# Refining a minibinder against a Thermus glucodextranase-like domain

The binder covers a surface made mostly of beta strands, with an exposed strand edge, nonpolar side chains beside it, and a neighboring patch of tyrosines and arginines. This surface belongs to a glucodextranase-like C-terminal domain-containing protein from Thermus.

Target sequence: MLRRLWMVAATLVLALAQAQVQPPDPAQFGFPTVTASLIVQPWDYMRLGLGGLVLTVPSGAFGQDPVRLEILTGDPAYWQAYAPQGEKVVFAFALRVTDLKTGQRILRFAKPLHFSYYGPAITPDSHYLDVSLTSPPSVAPNPVKPNVEIFPLGPRHRNGRLSHPIVGAGVGWLVTSPATTSR

Starting minibinder, 66 residues: MSREERLLRRMLKVIENDDEDEEEEEIDDELYEFMNKTIILIVYRGKDKDNYELIILPKEEYAELQ

Co-folded model of the target and the binder:
Amino acid sequence: MLRRLWMVAATLVLALAQAQVQPPDPAQFGFPTVTASLIVQPWDYMRLGLGGLVLTVPSGAFGQDPVRLEILTGDPAYWQAYAPQGEKVVFAFALRVTDLKTGQRILRFAKPLHFSYYGPAITPDSHYLDVSLTSPPSVAPNPVKPNVEIFPLGPRHRNGRLSHPIVGAGVGWLVTSPATTSR
Amino acid sequence: MSREERLLRRMLKVIENDDEDEEEEEIDDELYEFMNKTIILIVYRGKDKDNYELIILPKEEYAELQ
Repeated sequence: MLRRLWMVAATLVLALAQAQVQPPDPAQFGFPTVTASLIVQPWDYMRLGLGGLVLTVPSGAFGQDPVRLEILTGDPAYWQAYAPQGEKVVFAFALRVTDLKTGQRILRFAKPLHFSYYGPAITPDSHYLDVSLTSPPSVAPNPVKPNVEIFPLGPRHRNGRLSHPIVGAGVGWLVTSPATTSR
Repeated sequence: MSREERLLRRMLKVIENDDEDEEEEEIDDELYEFMNKTIILIVYRGKDKDNYELIILPKEEYAELQ
């Protein structure tokens, strides 16, 4: 009896610990469309193109287990309310990576992914913005609010292409351009 | 070669060369529109780079497979 209770208690503690680190689901926070879903083996090297997005996934980026990689997209019109003044949201996306052996989300990648976005609205003044949740956890009916932070672009940014590394699955990202782009 | 096949080859070249700093093909509005309609997945499956899978679908057909 004591061994069974100990094993049950240990299992419950592990499950509660893992539940306490659960990240927000991007599908509930402005990225509702699962645009791509695929199984990635730890030895796979991948490059995919999707609606102007190009994502490169190096081998071992998600560790040693097979994962489900999901690319989610959001409505740029919804995100426009959160963009900095004078910027137009061109593309909104998120990544959801699930370890298929543990069932847990992978939040920090063992190797960075490479993200590019190709579009006619992309200029040297375009931005890659991180979406994070900065509102305190709700103990009352206060919703979690996105926070948007501008990241500097690397040397491979130019007319028609914006690029940035991705080191983990946050909530999501926005690509913006100046609202009065001449193209 | 058909118009769609030419656009597909151009899109593949863009994707394959994405992380290169070398001279790249100029992307016109026709190619941007085609890239917006199309999903391309290149997977180098295996322990080396000799094994890969290429999946190319219009976005509408990929959505039907989901």

At the start, the binder's first strand pairs with the target's backbone at Tyr45, Arg47 and Gly49. Its first helix and the following loop reach target Arg47, Val54, Tyr118 and Arg161, while its second helix lies against target Tyr118 to Pro120.

Every structure and effect described here is computed, and none rests on a binding measurement. Each variant is made from, and compared with, the working design, meaning the best design up to that point.

## 1. Positions 15, 19 and 35

Changing isoleucine 15 to methionine, aspartate 19 to tyrosine and methionine 35 to serine reduces predicted binding.

In the starting binder, Ile15 rests against target Arg47, Gly49 and Val54, Asp19 forms a salt bridge with Arg47, and Met35 touches Tyr118. The variant cannot be placed reliably on the target. Losing a charge pair and some nonpolar contact is a plausible cause, but no single substitution can be blamed. The starting sequence remains the working design.

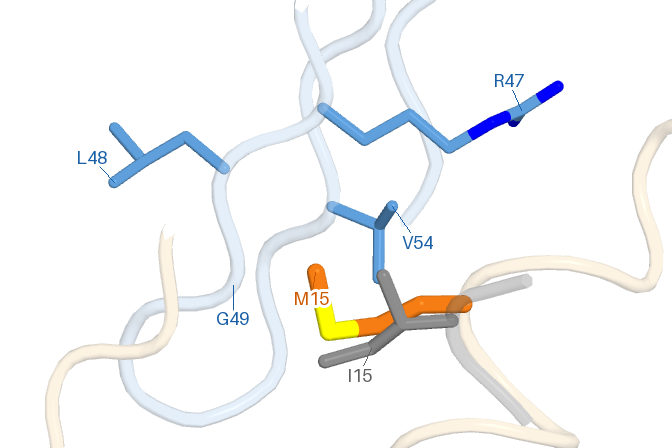
Isoleucine 15 to methionine, with the old side chain in gray, the new one in orange, and target Arg47, Leu48, Gly49 and Val54 in blue. The close-ups each come from a single predicted structure, whose polar contacts are dashed; only those that persist from model to model count as bonds in the text.

## 2. Positions 44 and 66

With tyrosine 44 to phenylalanine and glutamine 66 to asparagine, the variant is predicted to bind more tightly.

Binder Tyr44, in the first strand, pairs its backbone with target Tyr45 and packs against it, whereas Phe44 only grazes that residue. At the binder's end, Asn66 gives up a faint contact with target Ser37. Elsewhere, binder Tyr32 gains contacts with target Asn159 and Gly160, while binder Arg45 loses its salt bridge to target Asp44. These mixed changes do not readily explain the gain. Both substitutions enter the working design.

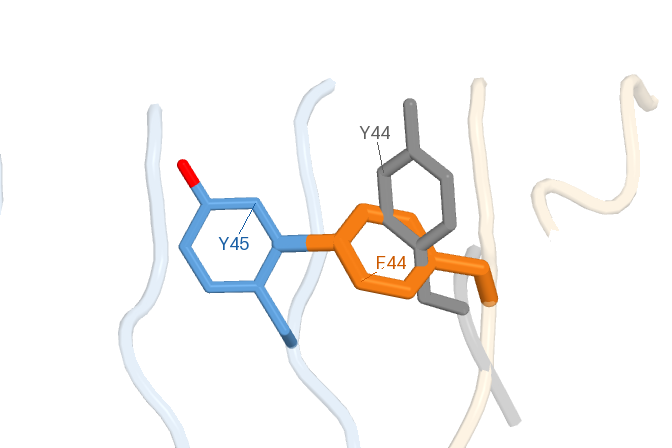
Tyrosine 44 to phenylalanine, beside target Tyr45.

## 3. Position 45

Predicted binding is improved by changing arginine 45 to leucine.

Binder Arg45, in the loop after the first strand, lies against target Asp44, while leucine makes no lasting target contact. The binder shifts, however. Its Ile15 regains a backbone hydrogen bond to target Arg47, Ile27 reaches Gly119, and Tyr32 trades contacts with Tyr118, Asn159 and Gly160 for a hydrogen bond to Tyr117. The benefit may therefore come from how the whole binder sits. Leu45 is carried forward.

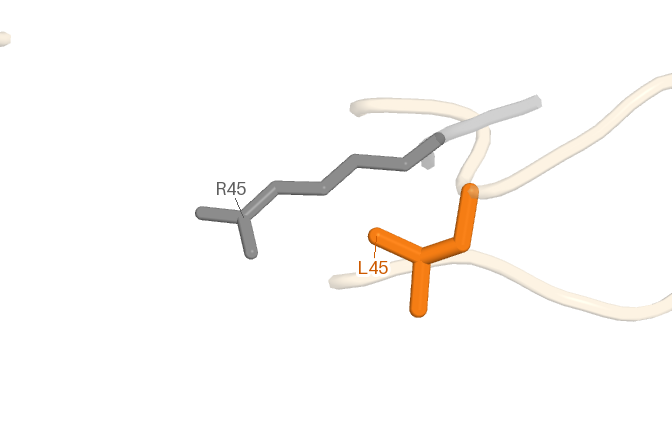
Arginine 45 to leucine, with the old binder laid onto the new pose and no target residue near enough to draw.

## 4. Positions 15, 62 and 65

This variant combines isoleucine 15 to valine, tyrosine 62 to valine and leucine 65 to phenylalanine, and is predicted to bind more tightly.

In the binder's first helix, the smaller Val15 keeps isoleucine's contacts with target Arg47, Gly49 and Val54. Loop residue Val62 only skims the target, where tyrosine lies against Thr35, Ala36 and Ser37. In the binder's third strand, Phe65 extends the backbone pairing from target Ser37 to Ile39 and meets Leu38. The contacts cannot tell us which substitution matters, and all three join the working design.

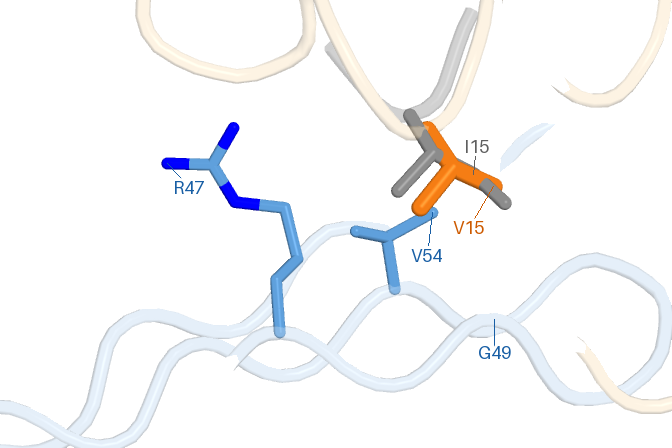
Isoleucine 15 to valine, with target Arg47, Gly49 and Val54.

## 5. Position 27

Changing isoleucine 27 to phenylalanine greatly reduces predicted binding.

Binder Ile27 sits in a loop against target Tyr118 and Gly119. Phenylalanine keeps these contacts and also reaches Pro120, but binder Val15 loses its backbone hydrogen bond to target Arg47, Asp18 its packing against Tyr118, and Lys59 its contact with Thr35. The larger ring seems to fit only at a cost to the rest of the interface, so an added contact can mislead. Ile27 stays.

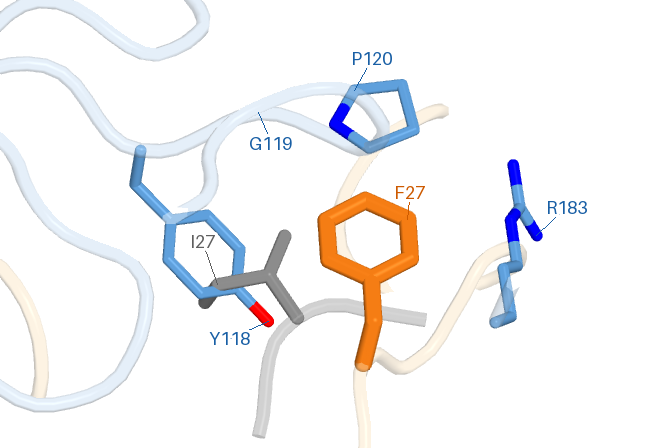
Isoleucine 27 to phenylalanine, with target Tyr118, Gly119, Pro120 and Arg183.

## 6. Position 44

The variant carrying phenylalanine 44 to valine is predicted to bind more weakly.

In the current working design, Phe44 spreads across target Tyr45, Met46 and Arg47. Valine preserves the backbone pairing with Tyr45 but packs against that residue alone. Although valine generally suits a beta strand, it probably lacks the reach to cover this surface as a ring does. The working design keeps Phe44.

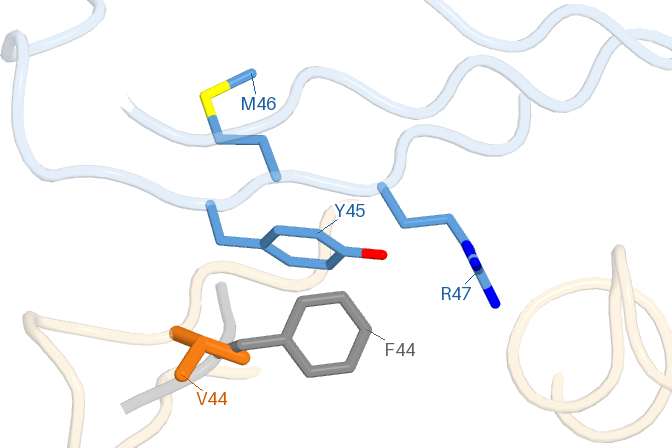
Phenylalanine 44 to valine, beside target Tyr45, Met46 and Arg47.

## 7. Positions 20 and 40

Together, glutamate 20 to aspartate and isoleucine 40 to leucine sharply reduce predicted binding.

Binder loop residue Glu20 has a backbone hydrogen bond to target Arg158, whereas Asp20 has no stable partner. In the first strand, Leu40 pairs with target Gly49 just as isoleucine does. Farther away, binder Ile27, Tyr32 and Met35 lose contacts with target Gly119, Tyr117 and Gly51, respectively. The local changes do not clearly account for so large a drop, and neither substitution is kept.

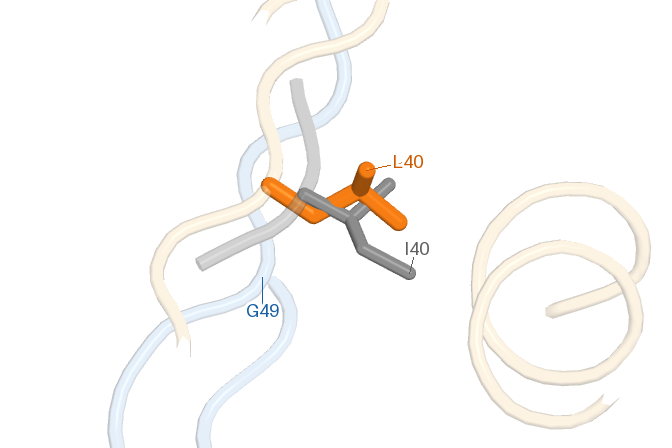
Isoleucine 40 to leucine, next to target Gly49.

## 8. Positions 15, 27 and 41

With valine 15 to threonine, isoleucine 27 to tyrosine and leucine 41 to glutamine, the binder is predicted to bind much more weakly.

No dependable bound arrangement emerges, so only the old contacts offer clues. Binder Leu41 sits against target Leu38, Met46 and Leu48, a nonpolar patch where a glutamine amide would probably lack hydrogen-bond partners. Threonine likewise adds polarity near target Val54, and tyrosine adds bulk near target Tyr118. Any of these could contribute. The working design stays as it is.

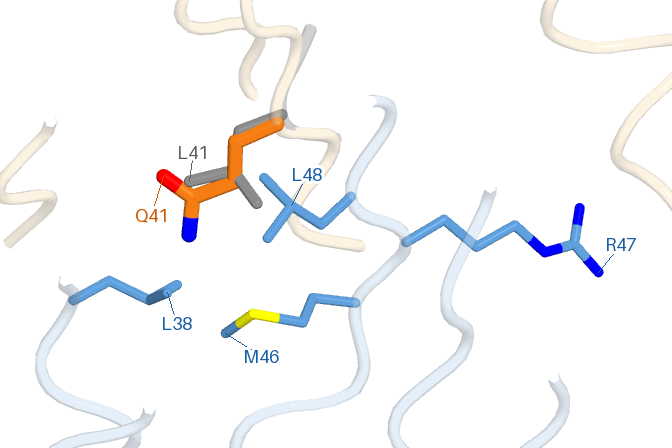
Leucine 41 to glutamine, with target Leu38, Met46, Arg47 and Leu48.

## 9. Positions 27 and 62

Changing isoleucine 27 to valine and valine 62 to tyrosine leaves predicted binding essentially unchanged.

Binder Val27 holds on to target Tyr118 but no longer reaches Gly119. The restored Tyr62 again lies along target Thr35, Ala36 and Ser37. Both substitutions may be nearly neutral, or a loss at one site may offset a gain at the other. Neither is carried forward.

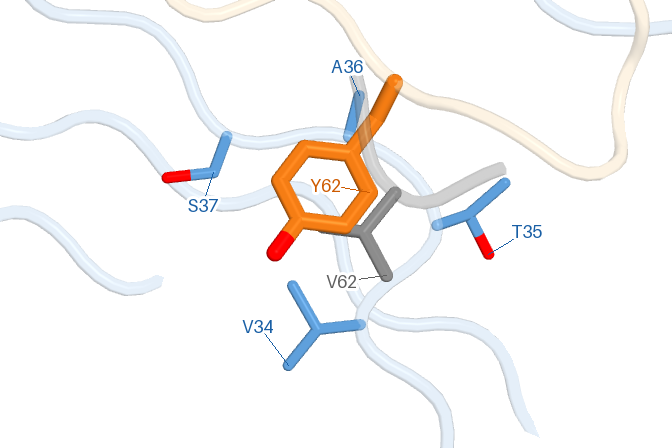
Valine 62 to tyrosine, with target Val34, Thr35, Ala36 and Ser37.

## 10. Positions 16 and 40

The pairing of glutamate 16 to phenylalanine with isoleucine 40 to arginine greatly reduces predicted binding.

Binder Glu16, in the first helix, has a backbone hydrogen bond to target Arg47, and Ile40 pairs its backbone with target Gly49. The variant's placement is too uncertain to show new contacts. A side chain can matter even where the backbone does the binding: a long, charged arginine might unsettle the strand, or phenylalanine might disturb the helix. Both substitutions are set aside.

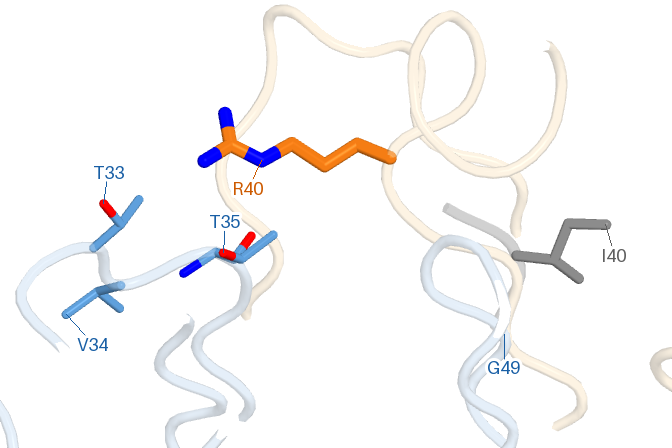
Isoleucine 40 to arginine, with the variant laid onto the earlier design's pose near target Thr33, Val34, Thr35 and Gly49.

## 11. Positions 16, 27 and 40

After glutamate 16 to arginine, isoleucine 27 to valine and isoleucine 40 to leucine, predicted binding is about the same.

Binder Arg16 and Leu40 keep the backbone hydrogen bonds to target Arg47 and Gly49, which may be why even a charge reversal is tolerated. Val27 again touches only target Tyr118, and binder Met11 gains contact with Gly49. Leu40 is thus acceptable in this company, which points toward Asp20, or its combination with Leu40, as the trouble in variant 7. The working design is retained.

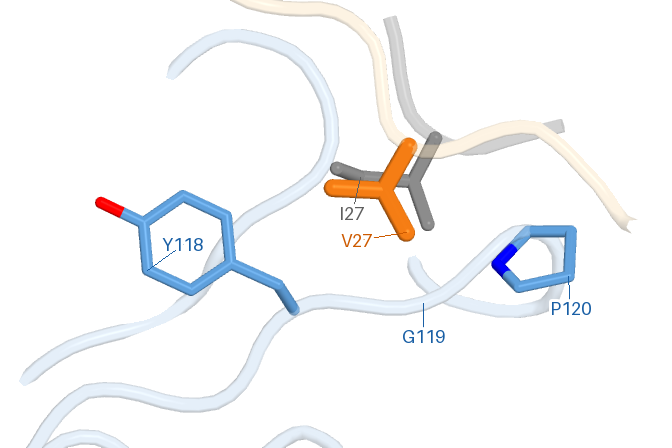
Isoleucine 27 to valine, with target Tyr118, Gly119 and Pro120.

## 12. Position 20

Glutamate 20 to arginine makes little difference to predicted binding.

Binder Arg20 loses the backbone hydrogen bond to target Arg158 and only brushes Arg161, while binder Ala63 gains contact with target Ala36. That bond appears dispensable, so its loss alone is unlikely to explain variant 7. Glu20 remains in place.

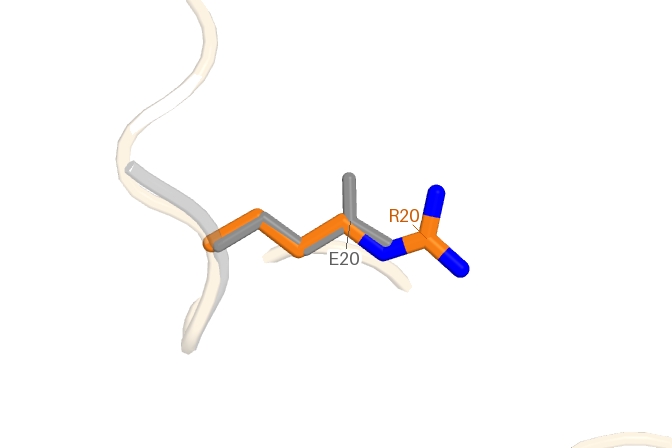
Glutamate 20 to arginine, with no target residue close enough to be shown.

## 13. Position 18

The substitution of aspartate 18 to glutamate gives a variant predicted to bind more weakly.

From the loop after the first helix, binder Asp18 nestles against target Arg47, Val54 and Tyr118. It hydrogen bonds to Ser116 and Tyr118, and holds Arg161 through a salt bridge and a backbone hydrogen bond. Glutamate keeps all of this and adds a hydrogen bond to His114, though binder Glu20 loses its bond to Arg158. These contacts do not explain the decline; perhaps the longer, more flexible side chain fits less comfortably. Asp18 stays.

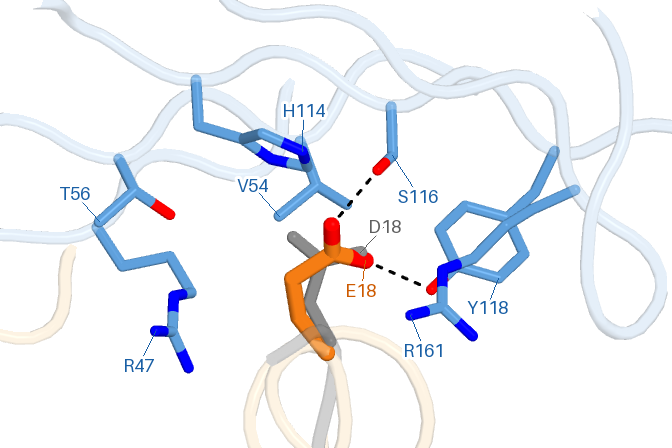
Aspartate 18 to glutamate, among target Arg47, Val54, His114, Ser116, Tyr118 and Arg161.

## 14. Positions 15 and 18

With valine 15 to tyrosine and aspartate 18 to tryptophan, predicted binding is greatly reduced.

Binder Trp18 leans on target Arg47 and His114 but loses aspartate's polar links to Ser116, Tyr118 and Arg161. Binder Tyr15 gains a hydrogen bond to the backbone of target Gly51 and stops packing against Arg47, and binder Glu16 loses its bond to Arg47. Dismantling the polar network is a likely cause, although bulk at position 15 may also contribute. Neither substitution is adopted.

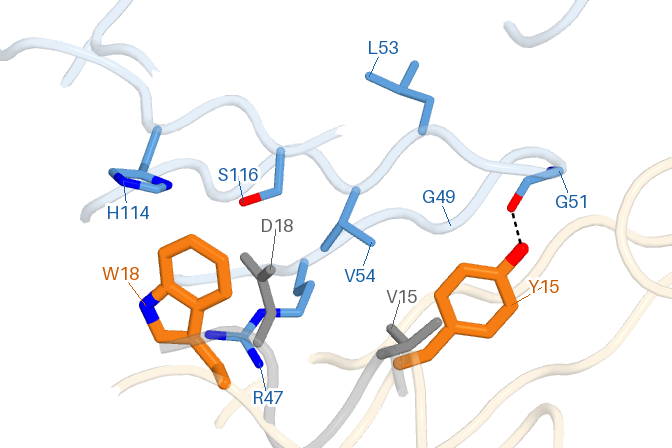
Aspartate 18 to tryptophan and valine 15 to tyrosine, with target residues including Arg47, Gly51, Val54, His114 and Ser116.

## 15. Position 65

Returning phenylalanine 65 to leucine leaves predicted binding roughly unchanged.

Binder Leu65 keeps the backbone pairing with target Ser37 and Ile39 and the contact with Leu38. The ring is therefore not needed to maintain the extended pairing, which cautions against crediting it with the gain in variant 4. The working design keeps Phe65.

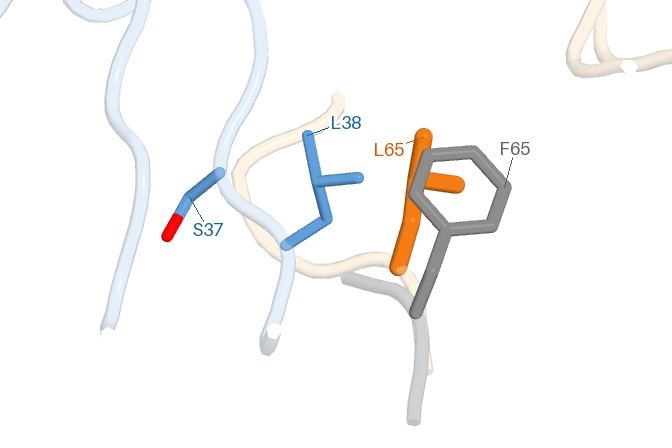
Phenylalanine 65 to leucine, beside target Ser37 and Leu38.

## The resulting design

The best design overall is variant 4: MSREERLLRRMLKVVENDDEDEEEEEIDDELYEFMNKTIILIVFLGKDKDNYELIILPKEEVAEFN

It is predicted to bind far more tightly than the start, with a confidently modelled interface. It carries isoleucine 15 to valine, tyrosine 44 to phenylalanine, arginine 45 to leucine, tyrosine 62 to valine, leucine 65 to phenylalanine and glutamine 66 to asparagine. Of these, only Leu45 is introduced on its own.

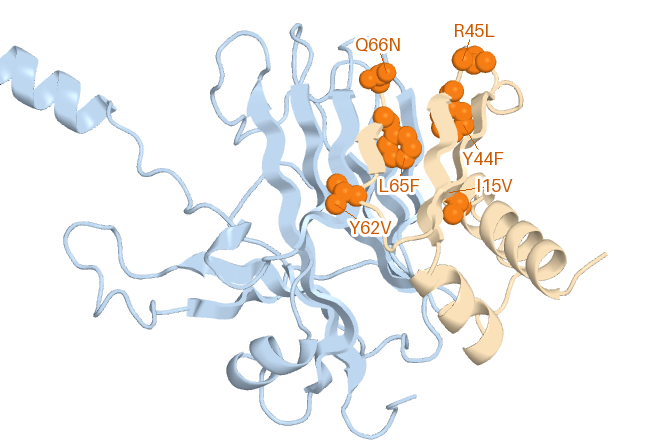
The whole final complex, with the target in pale blue, the binder in pale orange and the side chains that differ from the start as orange spheres.

## What this target wants from a binder

The predictions favor backbone pairing along two stretches of the target: binder positions 40, 42 and 44 with Gly49, Arg47 and Tyr45, and positions 63 and 65 with Ser37 and Ile39. Nonpolar side chains accompany this pairing. Leu41 covers target Leu38, Met46 and Leu48, phenylalanine outperforms valine at 44, and either leucine or phenylalanine serves at 65. Leucine is preferred to arginine at binder position 45, apparently for indirect reasons.

On the neighboring patch, the predictions favor aspartate at binder position 18, linking target Ser116, Tyr118 and Arg161, where even glutamate does less well. The favored designs have compact, branched, nonpolar residues at 15, against target Val54, and at 27, against Tyr118. Binder Asp19, Asp21 and Glu64 form salt bridges with target Arg47, Arg158 and Arg68, though their individual worth is untested. Binder positions 16 and 20, whose contacts are backbone hydrogen bonds, accept arginine in the variants tried.

The predictions argue against phenylalanine at 27, a longer side chain at 18 and a small one at 44. With less certainty, because these substitutions come in groups, they also disfavor large or polar residues at 15, phenylalanine at 16, aspartate at 20, and charge or polarity at 40 and 41.